# Side-chain swaps in a minibinder against a DUF3284 protein

The target is a DUF3284 domain-containing protein from Lactobacillaceae.

Target sequence: MKLILKIAVPADYFFRRIIESSLYDIEQQTGKKLNPNQLNGYTFKRKNSNGVVSRMTITAYQPNKKYAYHMHTGRNDYDVVYNIESLENETMNLTYEETIKGSSAKVNANNHVSGFLVGWFRKRRFKKMKRQMESDYNRQETSKN

Starting binder: MKKKEYKIVNPEGGAIVIAVDLKNKKEKEKAKEFALNVLDQLDHSNTEFPKVDSKELKKFKKQIKKFYKELSK

The predicted pose of the binder on its target:
Amino acid sequence: MKLILKIAVPADYFFRRIIESSLYDIEQQTGKKLNPNQLNGYTFKRKNSNGVVSRMTITAYQPNKKYAYHMHTGRNDYDVVYNIESLENETMNLTYEETIKGSSAKVNANNHVSGFLVGWFRKRRFKKMKRQMESDYNRQETSKN
Amino acid sequence: MKKKEYKIVNPEGGAIVIAVDLKNKKEKEKAKEFALNVLDQLDHSNTEFPKVDSKELKKFKKQIKKFYKELSK
């Protein structure tokens, strides 16, 4: 899946929000409070909704420009890349790219059909995230003045 | 052949219908594998974005879990 969004927030605001989410997830899963500079290459285990342990590795960390990870769930391998391009007027482009590789030919064939349903749901979640982040940023900026 | 229909609702609007022939063992197992794979992909999405409201994700996952349970009877 590839998604391109224009988001009316500065790139550093968006990147900080992603990193905060990642650090929160790691603390919930491991009990460890990491600093952002410890993220690149960090690997930890997560438990999915099926009770199966998955493994996540942060594969790229470039402040305000790129955040990437790999997740292995036993069923699928996910590679996710957030590419951030700063624009004028406190605006940015997000390019979200996701590659799903199944553990077998059966899982890969299933990923075509299941990916349609998940994509239908997730595209709307991406739009909701954009609106919420813009709203949060505007509220924060209003309180400074 | 009579197929049972399951409605899956997107909390942001819209719905789809999945029809399964419950007497066809191969079709039923494919639908169960589909449901498990959907849940796997949705669990991946929990790490996508900072603090997006999870209520809609939970409702969507609950529908897929119910679908899976119905097929497992």
């Amino acid at each position: 899946m590839k998604l391109i969004l224009k988001i009316a927030v500065p790139a550093d605001y968006f990147f900080r929000r992603i990193i905060e989410s990642s650090l929160y997830d790691i603390e919930q899963q491991t009990g460890k409070k990491l600093n952002p500079n410890q993220l690149n290459g960090y690997t930890f285990k997560r438990k999915n909704s099926n009770g199966v342990v998955s493994r996540m590795t942060i594969t790229a960390y470039q402040p305000n420009k790129k955040y990437a990870y790999h997740m292995h769930t036993g069923r699928n391998d996910y590679d996710v890349v957030y590419n951030i391009e700063s624009l004028e007027n406190e605006t940015m482009n997000l390019t979200y790219e996701e590659t799903i590789k199944g553990s077998s030919a059966k899982v890969n064939a299933n990923n075509h059909v299941s990916g349609f349903l998940v994509g239908w749901f997730r595209k709307r979640r991406f739009k909701k995230m954009k609106r919420q982040m813009e709203s949060d940023y505007n509220r924060q900026e209003t309180s400074k003045n | 052949m009579k197929k049972k229909e399951y409605k899956i609702v997107n909390p942001e609007g819209g719905a789809i219908v999945i029809a399964v022939d419950l007497k066809n063992k191969k079709e039923k197992e494919k639908a169960k594998e589909f449901a498990l794979n959907v849940l796997d992909q949705l669990d991946h999405s929990n790490t996508e974005f900072p603090k997006v409201d999870s209520k809609e994700l939970k409702k969507f996952k609950k529908q897929i879990k119910k679908f899976y349970k119905e097929l497992s009877k």

All structures here are models, so read every effect on binding as a prediction.

## N46->Q

N46->Q was predicted to improve binding, and this mutant became the parent. Neither side chain held a steady target contact from this spot in the binder's first helix, so the contacts did not explain the gain.

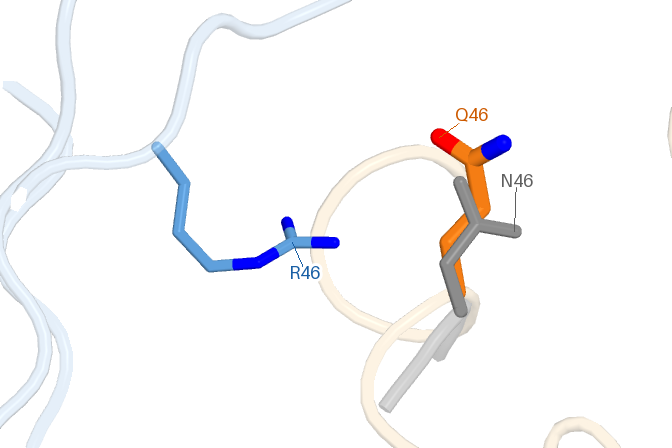
N46->Q near target R46, with the old side chain in gray, the new one in orange and the target in blue. These views use one predicted model apiece and draw its polar contacts as dashes; the text counts only contacts that most of the models share.

## P50->D

P50->D underperformed the parent in silico and was dropped. The loop proline had only grazed target S21, and aspartate only grazed target R125. Losing proline's rigidity may have mattered more than either contact.

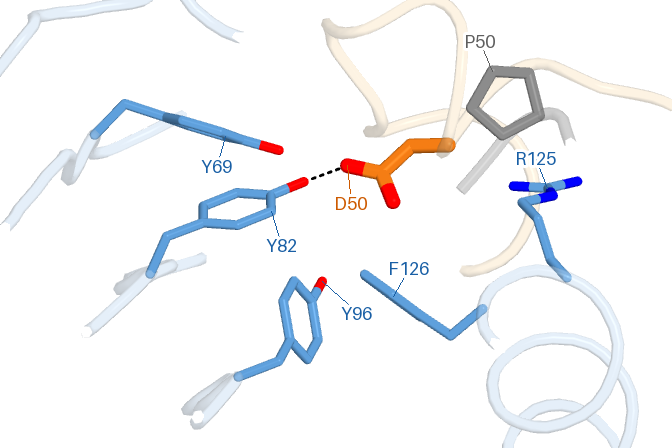
P50->D with target Y82, R125 and F126, the old binder overlaid on the new pose.

## N10->L + D40->Y + P50->R

N10->L + D40->Y + P50->R was predicted to diminish binding severely, and no reliable complex emerged. In the parent, first-strand N10 lay against target W120 and F121, while first-helix D40 hydrogen-bonded to target T73, N76 and Y78. Disrupting that network was a plausible cause, though all three swaps remained suspects.

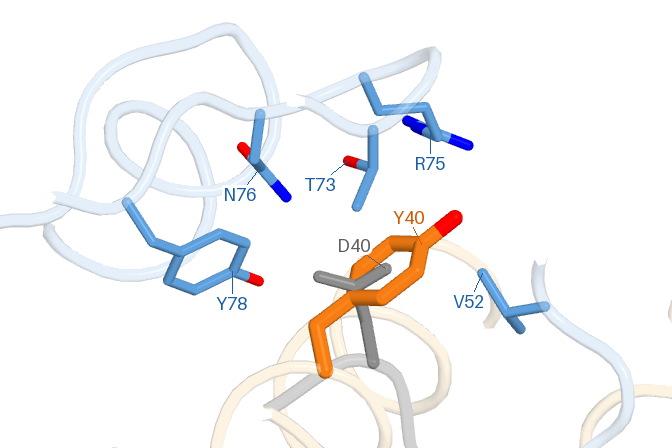
D40->Y with target T73, R75, N76 and Y78.

## A15->G + D40->S

A15->G + D40->S was predicted to bind far worse, again without a dependable placement. Second-strand A15 had merely brushed target W120, but glycine can destabilize a strand. Serine lacks the reach and charge of D40, the one position shared with the previous mutant.

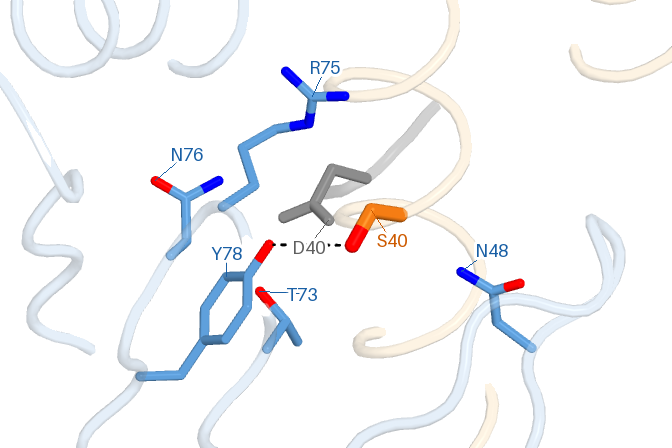
D40->S with target T73, N76 and Y78.

## V38->I + D43->G + E56->L

V38->I + D43->G + E56->L was predicted to impair binding. In the first helix, I38 kept valine's contacts with target S114 and V118 but lost L117, and G43 gave up a hydrogen bond to target S49. In the second, L56 forfeited a salt bridge to target K128. Any of these could have contributed.

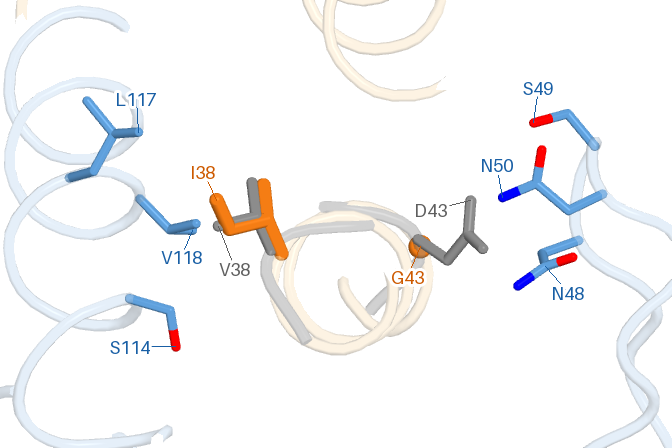
V38->I + D43->G with target N48, S49, S114, L117 and V118.

## Q41->R

Q41->R outperformed the parent in silico and replaced it. Glutamine in the first helix had contacted target Y78, I100 and V118 and hydrogen-bonded to N111 and S114. Arginine kept V118 and S114 and bonded to the N111 backbone. Its long stem and hydrogen-bond-donating tip may suit this partly greasy, partly polar site.

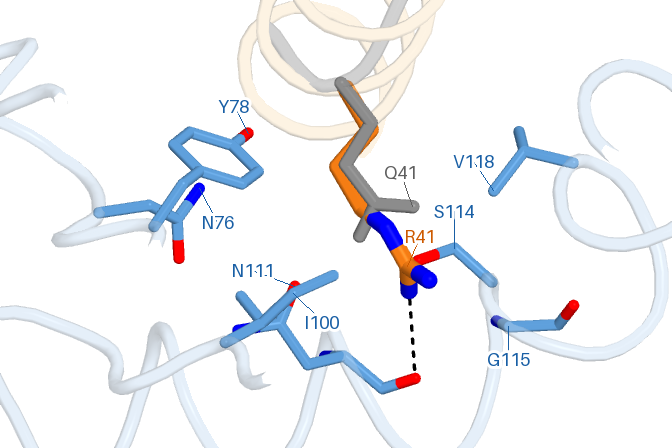
Q41->R with target Y78, I100, N111, S114 and V118.

## F34->Y + L39->A + K65->R

F34->Y + L39->A + K65->R was predicted to bind worse. First-helix Y34 retained target N110 and V113 but lost S114. A39 shed a faint contact with target N50, and second-helix R65 did not reproduce lysine's hydrogen bond to that residue. The separate costs were unresolved.

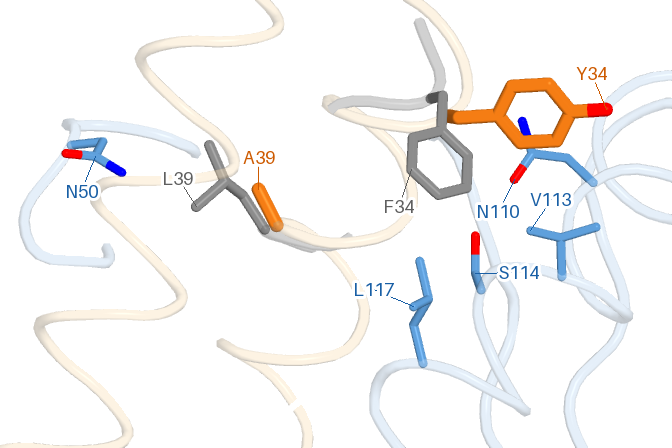
F34->Y + L39->A with target N50, N110, V113 and S114.

## E56->D

E56->D was predicted to diminish binding. Glutamate only skimmed target R124 in this parent, whereas aspartate formed salt bridges with R124 and K128. Those gains did not account for the result. Binder E12 lost its packing on target W120, and aspartate's poorer fit to helices may also have counted.

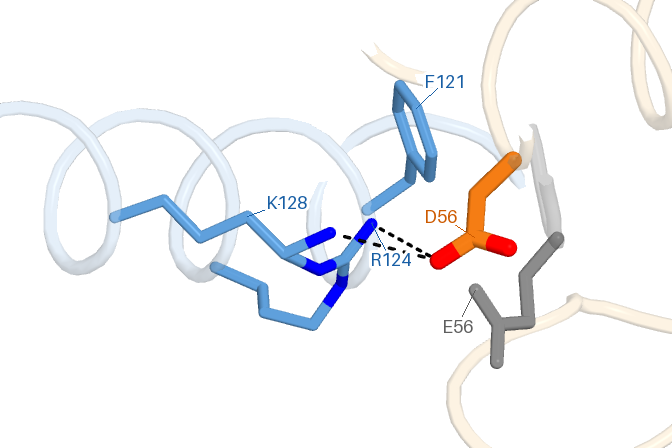
E56->D with target F121, R124 and K128.

## E12->N + N37->S

E12->N + N37->S underperformed in silico. Loop residue N12 still rested on target W120 but lost the salt bridge to R124. In the first helix, serine seemed too short to maintain N37's hydrogen bonds to target N76 and N111. Either loss could have been responsible.

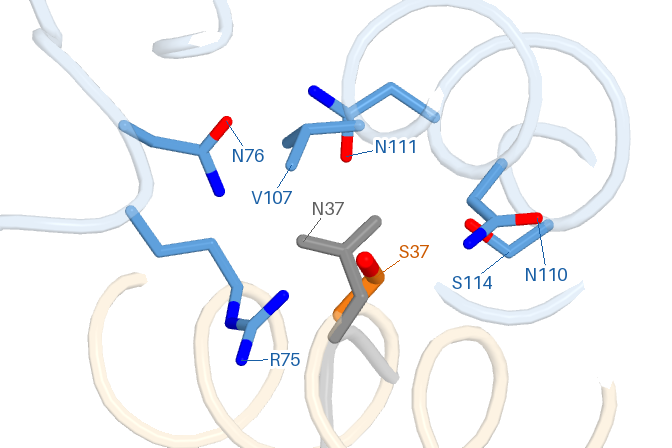
N37->S with target N76, N110 and N111.

## L36->I + N37->F + E48->D

L36->I + N37->F + E48->D was predicted to impair binding. First-helix I36 still touched target R75, and loop residue D48 preserved glutamate's contacts, including those with target Y69, Y82 and R122. F37 covered more target surface but lost the N76 and N111 hydrogen bonds, making it the likeliest, though unproven, cause.

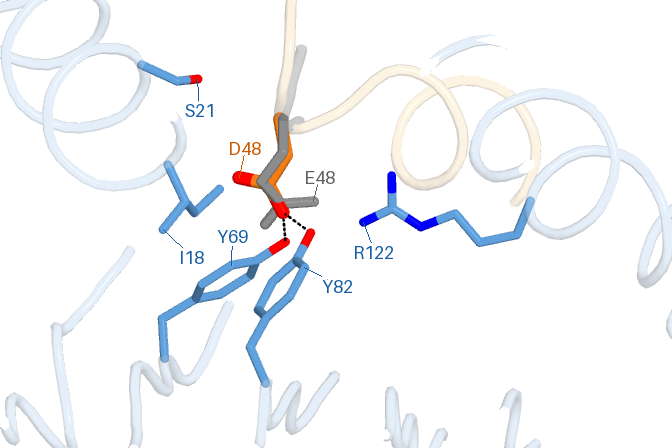
E48->D with target Y69, Y82 and R122.

## L36->M

With L36->M, the binder was predicted to bind worse. Leucine had packed against target R75, while methionine only brushed R75 and N50. The more flexible chain may have settled less well there.

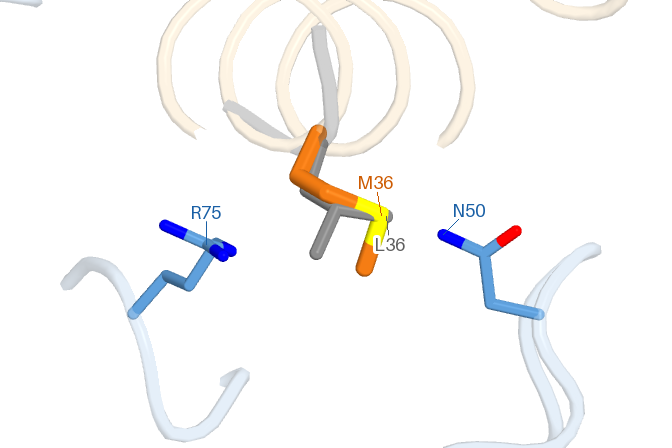
L36->M with target N50 and R75.

## T47->Y

T47->Y was predicted to diminish binding sharply. Threonine, at the end of the first helix, had nestled against target M56, Y69 and M71. Tyrosine lost all three and lay against target R46, suggesting that the ring was too large for the site.

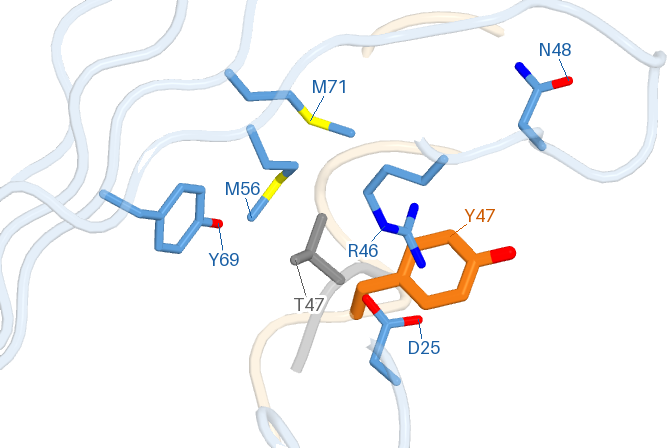
T47->Y with target R46, M56, Y69 and M71.

## E56->W

E56->W underperformed the parent in silico. Despite its size, tryptophan made only glancing contact with target F121, R124 and K128. It apparently offered little packing in exchange for removing a negative charge near basic target residues.

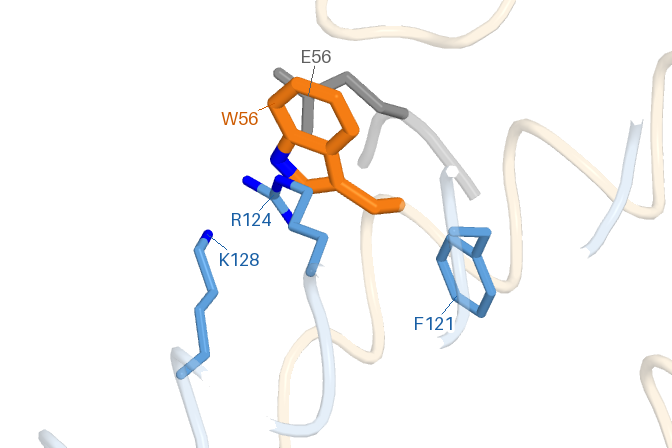
E56->W with target F121, R124 and K128.

## S45->V + E48->Q

S45->V + E48->Q was predicted to boost binding and became the parent. First-helix V45 kept serine's backbone hydrogen bonds to target R122 and R125 and added packing against both. Q48 lost the R122 salt bridge and the hydrogen bonds to target Y69 and Y82, but gained one to S22. Binder H44 picked up bonds to R122. Neither swap was tested alone.

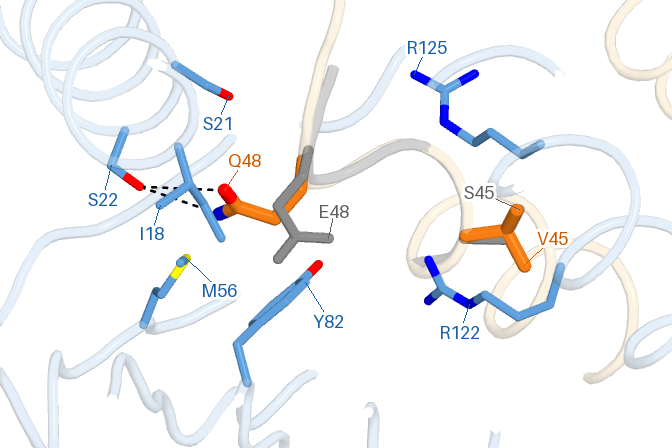
S45->V + E48->Q with target S22, Y82, R122 and R125.

## N10->I + L57->Q + F60->L

N10->I + L57->Q + F60->L was predicted to bind much worse. I10 traded target L117 for W120 and F121. In the second helix, Q57 kept target F121 and added a hydrogen bond to R125, while L60 retained L117 and F121. The contacts offered little explanation, though a polar residue and a smaller one might cover this hydrophobic patch poorly.

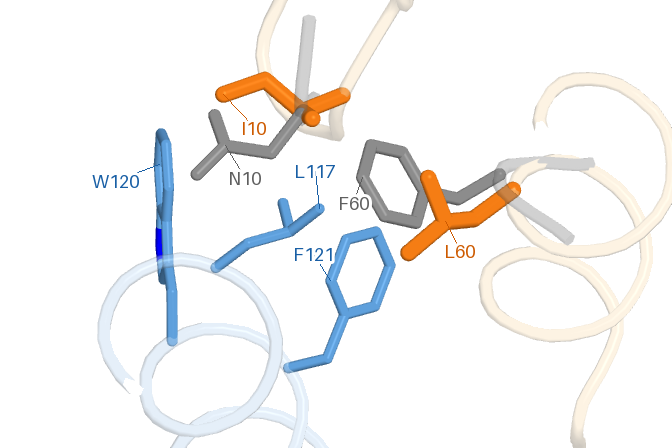
N10->I + F60->L with target L117, W120 and F121.

## R41->E

R41->E was predicted to impair binding severely. Glutamate packed against target Y78, I100 and V118, much as the original glutamine had, but made no hydrogen bonds to N111 or S114. Both glutamine and arginine can donate such bonds, so the site probably wanted a donor and disfavored a buried carboxylate.

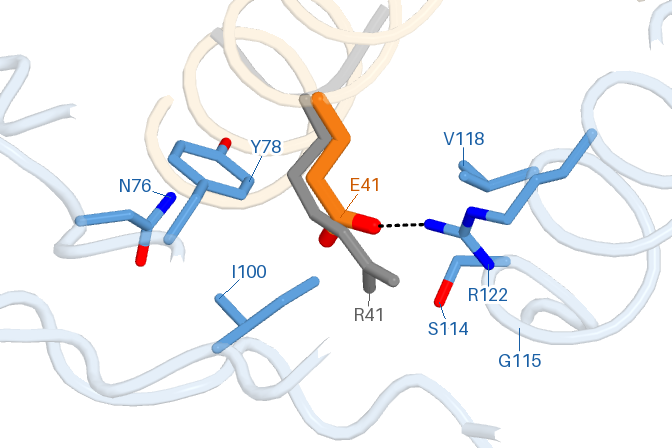
R41->E with target Y78, I100, S114 and V118.

## E33->K + R41->F + L57->R

E33->K + R41->F + L57->R underperformed in silico by a wide margin. First-helix K33 replaced a salt bridge to target R75 with a like charge. F41 packed on target V118, F121 and R122 but lost the N111 and S114 hydrogen bonds. R57 put a charge against target F121. Each was a plausible liability.

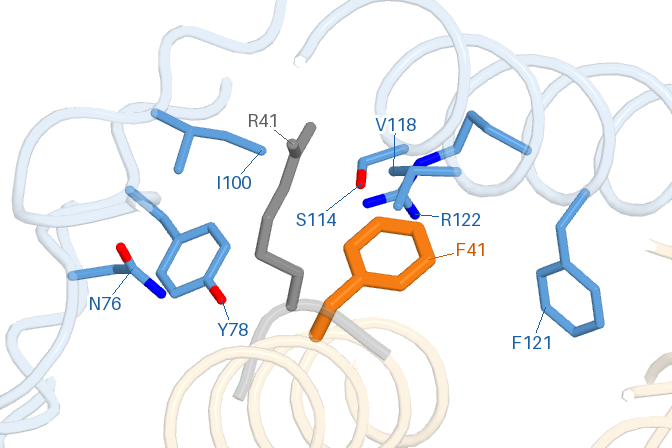
R41->F with target S114, V118, F121 and R122.

## V38->F + V52->I + S54->D

V38->F + V52->I + S54->D was predicted to improve binding and was kept. Where V38 had only grazed target S114, phenylalanine packed on S114, L117 and V118. In the loop, I52 retained target R125, K128 and M129, while D54 exchanged a hydrogen bond to R125 for a salt bridge to R124. Binder R41 shifted onto target Y78 and I100, losing S114 but bonding to the N111 side chain. Credit could not be divided among the swaps.

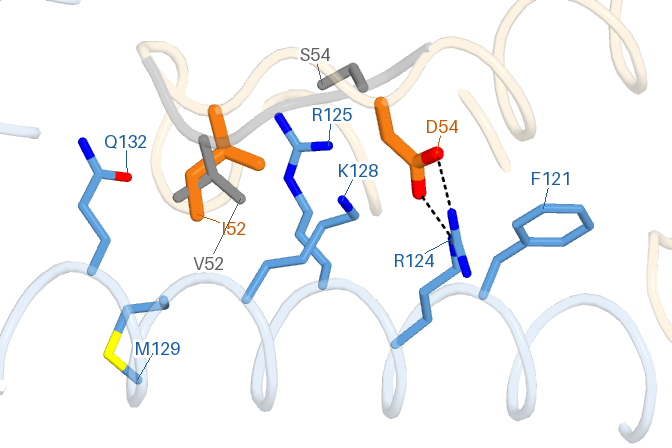
V52->I + S54->D with target R124, R125, K128 and M129.

## The resulting binder

That last mutant was the best overall, with a confidently modeled interface and far better predicted binding than the start. It carried Q41->R, N46->Q, S45->V + E48->Q and V38->F + V52->I + S54->D.

Final binder: MKKKEYKIVNPEGGAIVIAVDLKNKKEKEKAKEFALNFLDRLDHVQTQFPKIDDKELKKFKKQIKKFYKELSK

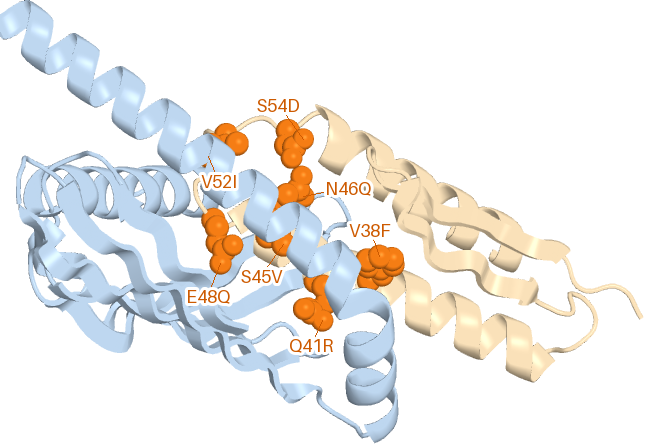
The final complex, with the target in pale blue, the binder in pale orange and side chains changed from the start as orange spheres.

## What this target wants

The predictions favor a first helix that pairs polar anchors with hydrophobic packing. Binder N37 and D40 hydrogen-bond to the target's T73, N76, Y78 and N111 cluster, with binder E33 and L36 against target R75. Binder H44 bonds to target Y69, E98 and R122. Position 41 favors a long hydrogen-bond donor, best arginine, and position 47 a small side chain such as threonine.

The target helix bearing L117, V118 and F121 appears to want nonpolar cover from binder F34, F38, L42, L57 and F60. Along its basic stretch, the favored design places V45 and I52 against target R125, with D54 and E56 near target R124. Several of these preferences rest on combined swaps and are therefore tentative.

The clearest things to avoid are glutamate at binder position 41 and tyrosine at 47. Replacing binder N37, D40 or E56 also looks risky, and extra contacts, even salt bridges, did not guarantee better predicted binding.